This site asks a binder to satisfy an exposed strand edge, cover the aromatic side chains around it and accommodate several lysines nearby. That calls for backbone hydrogen bonds, hydrophobic packing and charge pairing on one small scaffold. The target was a putative FMN-binding flavin reductase domain protein from Sulfurihydrogenibium, and the binder was a 94-residue minibinder.

Target sequence: MEFEKIFKSLPEGNYTHALIPRPTAVVCVKNNPFTVAHHTPVNKDPFIYAISVDKTNYSYSLLLESQDFSINFLPFEFVKHIHTIGKTHGNEVDKWEITNLKHQKGTMIESYIITDSLVIYECKKVNHVEFQDHCLFFGKVVMKHYKKGFIKPNKVRFTLFHGKNFYSTNKHPKKLFFDNL

Starting binder: MKVSQKGNAVVIEVGVEPLDKKKLKKALKYAKDNNIPLVMVLVDLPDKQYAFIFPQDEEGLLEKIEGIINAAATGSSEALIEFYLDNLAGDDDF

A model of the two together, with the target as the first chain:
Amino acid sequence: MEFEKIFKSLPEGNYTHALIPRPTAVVCVKNNPFTVAHHTPVNKDPFIYAISVDKTNYSYSLLLESQDFSINFLPFEFVKHIHTIGKTHGNEVDKWEITNLKHQKGTMIESYIITDSLVIYECKKVNHVEFQDHCLFFGKVVMKHYKKGFIKPNKVRFTLFHGKNFYSTNKHPKKLFFDNL
Amino acid sequence: MKVSQKGNAVVIEVGVEPLDKKKLKKALKYAKDNNIPLVMVLVDLPDKQYAFIFPQDEEGLLEKIEGIINAAATGSSEALIEFYLDNLAGDDDF
């Protein structure tokens, strides 16, 4: 009974109900942006980054065909653009037109990049691994762009995803450390 | 409570303050009357800022936003997160 006083337990199920915040990415494949919360670096040298994409997403077929993609990390003031991109399909609407995000062709890839980003990774696709409902795409990062003036992580407002329609960003956190270290 | 329009969204900004139900109803009516597709609730707590984004035609939108604002009024991120888990959480398509 002591455990149940400390922990709220939920049945095993949809991972998207977890409130562990993730940096929100906007991936571009060809001329199509889409929102991805499930992504990670997976190798240091060469630098390889992975994105997990729902196989029902319009972008999945584009990723199978494309040789490249970009990963774009937007600041919190673009949270509604990030959300709109994730809730719409590029075969139904022009996502650039409805969001007015600044974009251009990549410098090392054919896919677009989002110039409103804080951080951009340009990736050459190297492999993919399929699961039941998602496909994990791997990209070798061939170019990284950091917005000038990007100087302090505690002052930069990345967009963090908690699930569905719930986002956050940090403010000026106090220094909190365990004294026994 | 501050209400404004930012592009495709009506934006409702709240901190640690009581719900203003009349102003909220007015904001939601404005979004509907002007065909503004999104309603965004920005919650400004001492250490963290949160955003909740809804389509303006979300079922039970008024009650959902009332719950968010009431939870925010406690000043507690724990209360806000607990309200989300119990009432708003669902599948994610990202």

All structures and binding effects were computed, and none was measured.

In the starting model, the binder's fourth strand paired with target N165, Y167 and T169. Its third helix lay against target F166, and its tail ended with F94 among target T35, G86, K87 and F161. Each variant was built on the best design so far, called the baseline, and compared with it. All swaps were in the binder.

## Variant 1: L42→I/K48→R/F52→W

L42, on the third strand, had no lasting target contact, while K48 and F52, on the fourth, touched target S168 and F166 respectively. With these swaps, predicted affinity held about level, and the baseline stayed.

R48 hydrogen-bonded to target S168 and met T169, W52 still covered target F166, and I42 found no steady partner. The new residues seem largely to have repeated the old roles.

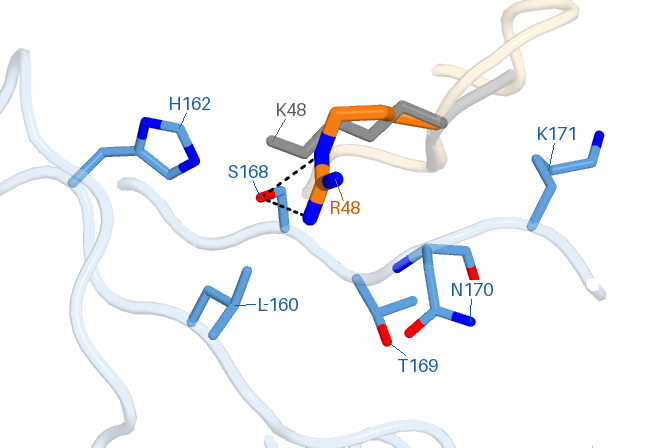
K48→R near target S168, T169 and N170, with the old side chain gray, the new one orange and target residues blue. Here and below, any dashes link polar atoms that lie close in one sampled model; a bond that most other predictions lack is treated as absent in the text.

## Variant 2: Y84→H/D92→E

Y84, on the third helix, lay against target F166 and hydrogen-bonded to the target G163 backbone. In the tail, D92 touched target F161. These swaps left the predicted interaction about the same and were not kept.

H84 retained the packing but lost the hydrogen bond. E92 took over binder D93's salt bridge to target K87 and paired backbones with target K164. Gains and losses may have cancelled.

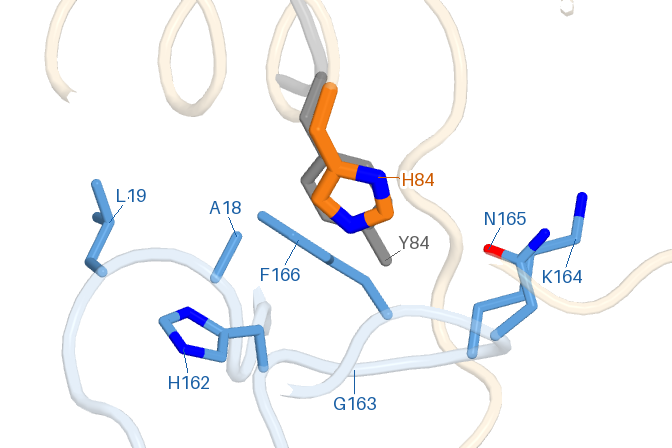
Y84→H beside target H162, G163 and F166.

## Variant 3: K48→A/Y50→H/Y84→W

On the fourth strand, K48 touched target S168 and Y50 spanned target F166 and S168. Y84 met target G163 and F166. In this variant, the modelled interaction was strengthened, and all three swaps entered the baseline.

W84 spread across target H162, G163 and F166 and hydrogen-bonded to target N165. H50 stayed on target F166 while adding a hydrogen bond to S168, and A48 only grazed the target. The broad indole and polar imidazole plausibly suited this mixed surface, but their contributions were not separated.

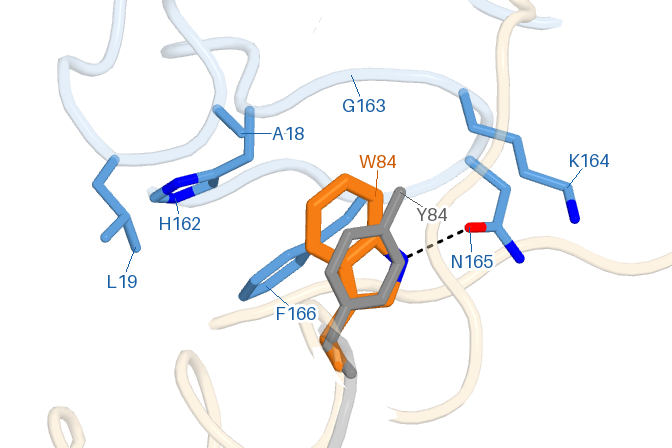
Y84→W beside target H162, G163, N165 and F166.

## Variant 4: H50→Y/L85→I/D86→N

H50 touched target F166 and hydrogen-bonded to S168. On the third helix, L85 nestled against target L10, Y15 and L19, and D86 formed a salt bridge with target K8. The variant was predicted to be strongly affinity-lowering and was dropped.

Y50 lost the hydrogen bond, I85 reached only target L19, and neutral N86 gave up the salt bridge. Any of these losses could have contributed, as could isoleucine's lower preference for helices.

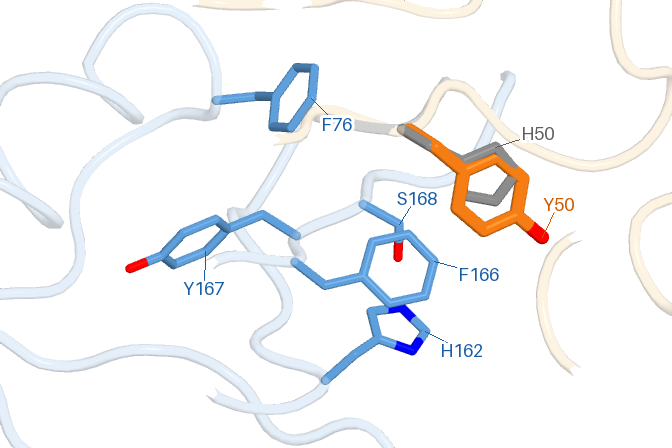
H50→Y near target F166, Y167 and S168.

## Variant 5: L88→V/D91→R

L88, on the third helix, made a backbone hydrogen bond to target K164, and D91, in the tail, brushed target N14. As a result of the swaps, predicted affinity decreased, so neither was kept.

Both new residues kept those contacts, but binder W84 left target H162, binder D92 lost its backbone bond to target K164, and binder F94 left target V36. The cost may have come indirectly, through a shifted helix and tail.

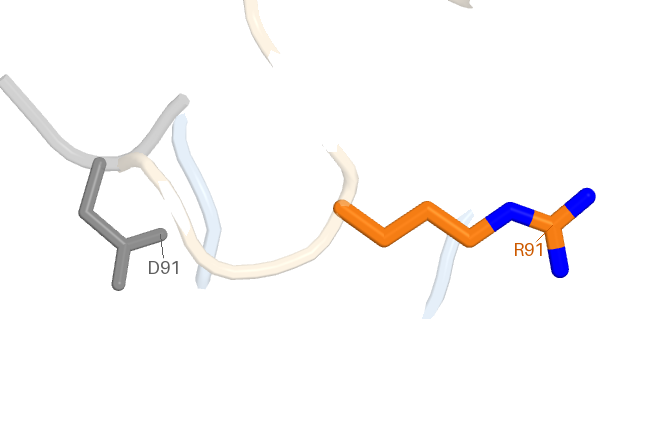
D91→R, with the old binder laid onto the new pose and no target residue close enough to draw.

## Variant 6: A48→F/A51→Y/L85→F

A48 skimmed target T169 to K171. A51, on the same strand, faced target F76 and V79 and paired backbones with Y167, while L85 touched target L10, Y15 and L19. Together the swaps weakened the predicted interaction, and the baseline stood.

F48 leaned on target T169 and N170, Y51 kept alanine's partners, and F85 moved to target H17. These contacts do not explain the decline, though crowding along the paired strand is possible.

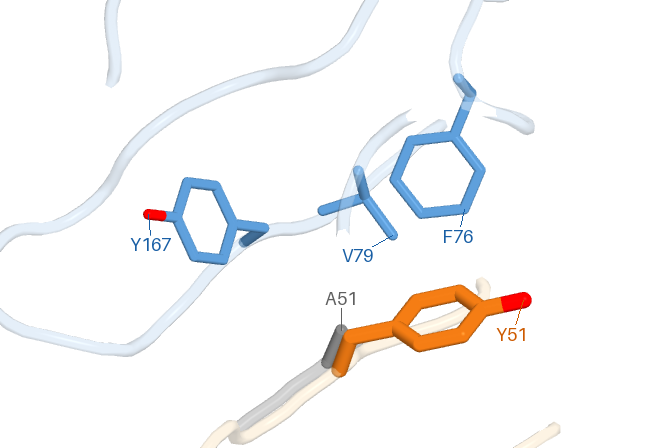
A51→Y beside target F76, V79 and Y167.

## Variant 7: L38→M

L38, on the third strand, rested against target K80. In this variant, the modelled interaction was essentially preserved, and leucine stayed in the baseline.

M38 touched the same lysine, suggesting that either medium-sized hydrophobic side chain could cover its aliphatic stem.

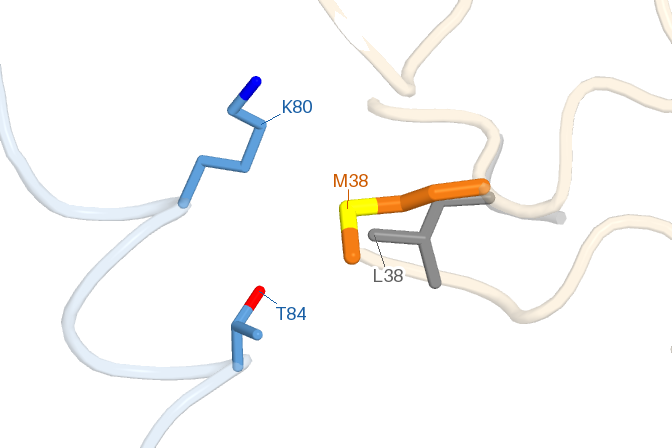
L38→M near target K80 and T84.

## Variant 8: Q49→A/F94→W

Q49, on the fourth strand, hydrogen-bonded to target R157, paired backbones with T169 and touched K171. The terminal F94 sat among target T35, V36, G86, K87, F161 and Y167, its backbone bonded to target A37. The variant was computed to be severely affinity-lowering and was discarded.

No reliable binding pose emerged, so new contacts could not be assigned. Tryptophan may have overfilled the terminal pocket, but removing the glutamine could also have mattered.

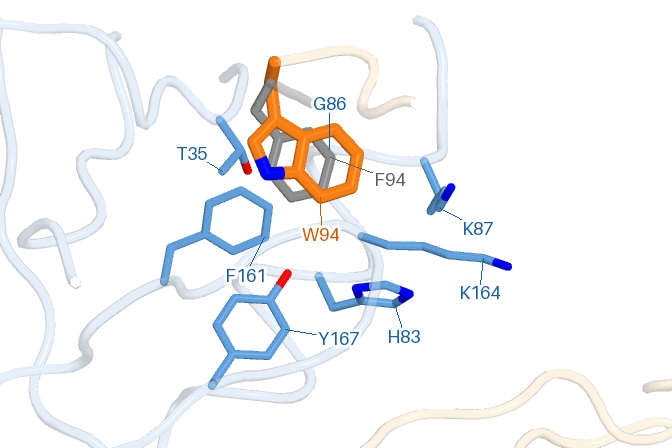
F94→W with target T35, G86, K87, F161 and Y167.

## Variant 9: M40→Y/A48→I/A89→I

M40, on the third strand, lay along target K80. A48 had only glancing contacts, and A89, just past the third helix, touched target Y15. As a result of these swaps, predicted affinity fell sharply, and none was retained.

Y40 shifted to target V79, I48 pressed on target S168, and I89 had no stable partner. Binder H50 lost its hydrogen bond to target S168. Added bulk probably disturbed the fit, although no single swap could be blamed.

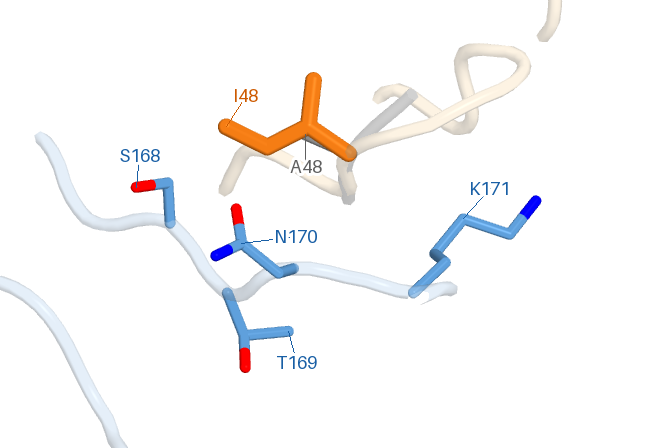
A48→I near target S168, T169, N170 and K171.

## Variant 10: A48→L

A48 scarcely reached target T169, N170 and K171. This swap alone weakened the predicted interaction, so alanine remained.

L48 gained packing against target N170, but binder H50 lost its hydrogen bond to target S168, and binder W84 lost contact with target H162. A larger hydrophobic residue here apparently bought a local contact at the expense of more useful ones.

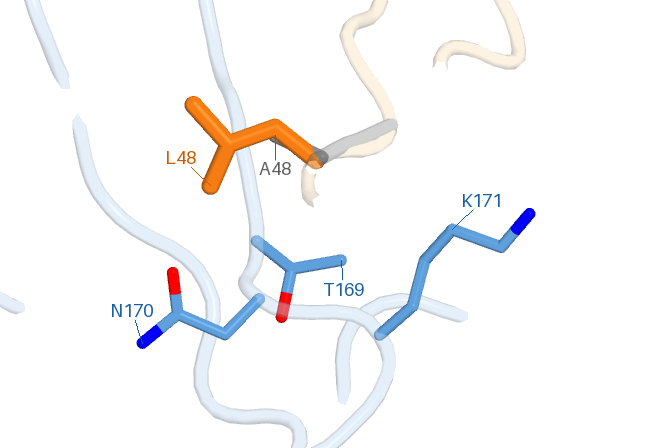
A48→L near target T169, N170 and K171.

## Variant 11: L38→Y/A48→Y

L38 covered target K80, while A48 sat at the fringe of target T169 to K171. In this variant, the modelled interaction was weakened, and the baseline was unchanged.

Y48 met target N170. Y38 only brushed target H83, T84 and K87, and binder M40 also left target K80. Either the lost packing on that lysine or the bulk at position 48 could account for the result.

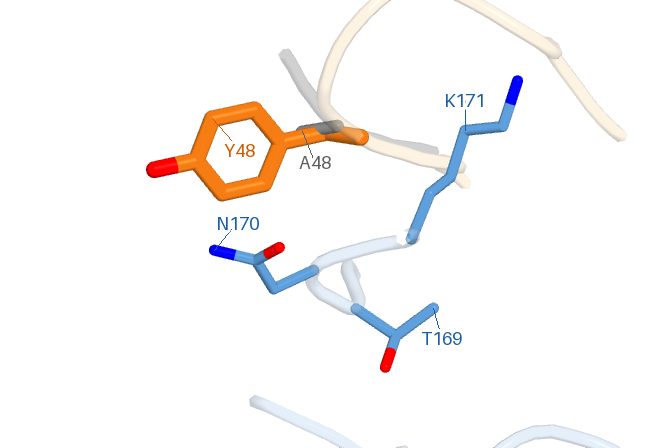
A48→Y beside target T169, N170 and K171.

## Variant 12: W84→L

W84 covered target H162, G163 and F166 and hydrogen-bonded to N165. The swap was predicted to be strongly affinity-lowering, and tryptophan stayed.

L84 reached only target F166. Elsewhere, binder M40 left target K80 and binder H50 lost its hydrogen bond. This single swap showed that position 84 mattered in the model, probably because leucine lacks both the indole's area and its hydrogen-bond donor.

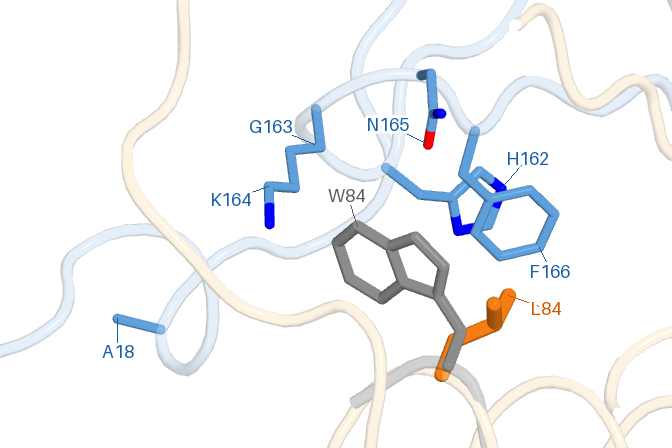
W84→L beside target H162, G163, N165 and F166.

## Variant 13: L85→W

L85 sat against target L10, Y15 and L19. As a result of the swap, predicted affinity increased, and W85 joined the baseline.

W85 lay against target H17 and made a backbone hydrogen bond to it, while binder D91 and D93 picked up target Y15 and L19 respectively. Wider coverage of this loop probably helped. F85 had made similar contacts with target H17 in variant 6, where the accompanying swaps may have masked a benefit.

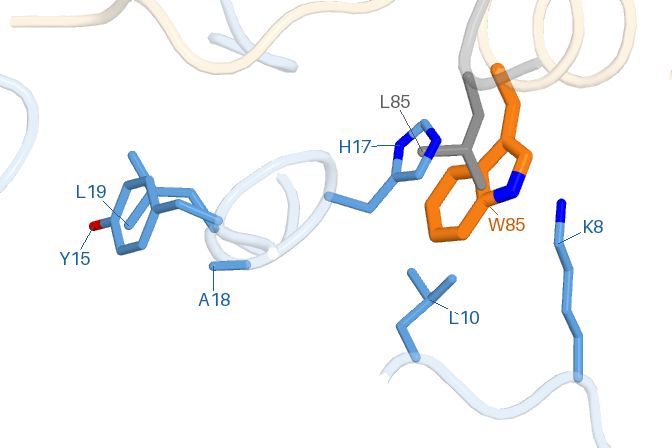
L85→W near target K8, L10, Y15, H17 and L19.

## Variant 14: N8→D/F54→L

N8, in a binder loop, hydrogen-bonded to target K80, and F54, on the fourth strand, grazed target N165. The pair strengthened the predicted interaction, and both swaps were carried forward.

D8 formed a salt bridge with target K80, while L54 remained marginal. Binder W84 switched its hydrogen bond from target N165 to the K164 backbone. Charge pairing is the simplest explanation, but neither swap was tested alone.

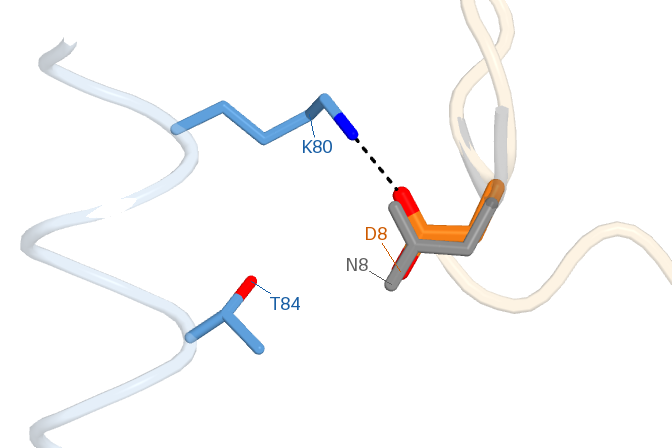
N8→D near target K80 and T84.

## Variant 15: Q49→S/D86→N

Q49 engaged target R157, T169 and K171, and D86 paired with target K8. In this variant, the modelled interaction was roughly preserved, and the swaps were not adopted.

S49 kept the backbone bond to target T169 and touched F76, but lost the bond to R157. N86 hardly reached target K8. Both lost polar links therefore looked dispensable in this baseline.

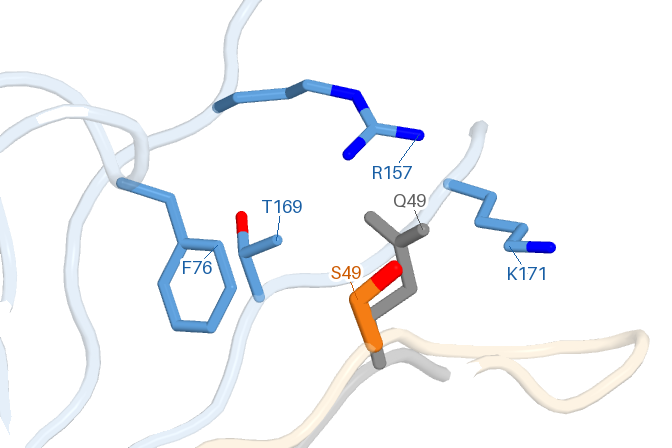
Q49→S among target F76, R157, T169 and K171.

## Variant 16: M40→E/H50→F

M40 lay along target K80, and H50 touched target F166 while hydrogen-bonding to S168. The variant was computed to be sharply affinity-lowering and was rejected.

E40 formed no salt bridge and only skimmed target V79 and K80. F50 kept its packing but had no side-chain group to hydrogen-bond with target S168. Lost hydrophobic contact at position 40, lost polarity at 50, or both probably contributed.

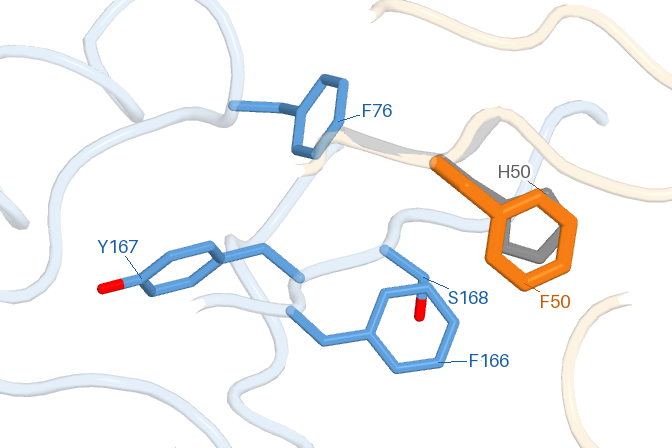
H50→F near target F166, Y167 and S168.

## The resulting design

The best design was variant 14, which differed from the start by N8→D/K48→A/Y50→H/F54→L/Y84→W/L85→W. Its predicted binding was far better than that of the starting binder, and its interface was modelled with confidence.

Final binder: MKVSQKGDAVVIEVGVEPLDKKKLKKALKYAKDNNIPLVMVLVDLPDAQHAFILPQDEEGLLEKIEGIINAAATGSSEALIEFWWDNLAGDDDF

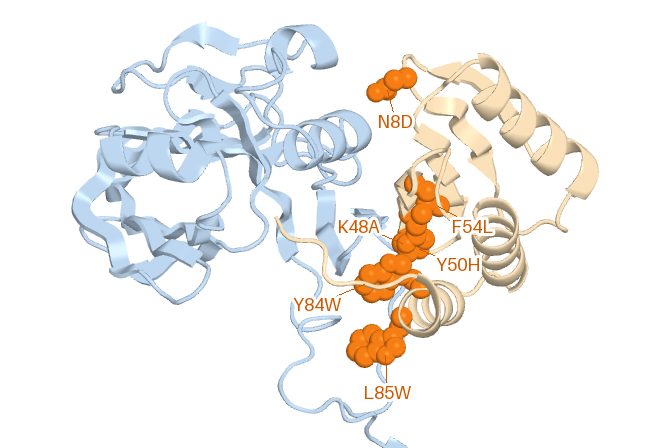
The final complex, with the target pale blue, the binder pale orange and side chains that differ from the start as orange spheres.

## What this target wants

The predictions favored a binder strand whose positions 49, 51 and 53 paired with the backbone of target T169, Y167 and N165. Beside it, they favored two helical tryptophans, both supported by single swaps: W84 over target H162, G163 and F166, and W85 against target H17. Alanine was preferred to leucine at binder position 48.

Less certainly, because the evidence came from combined swaps, they favored a ring able to hydrogen-bond at position 50, a small residue at 51 and phenylalanine at 94. Target K80 seemed best served by an acid at binder position 8 and medium-sized hydrophobic residues at 38 and 40.

The clearest things to avoid were leucine at 84 and bulky hydrophobic residues at 48. Tyrosine or glutamate at 40 and tryptophan at 94 also warranted caution, since each appeared in a variant with a large predicted loss.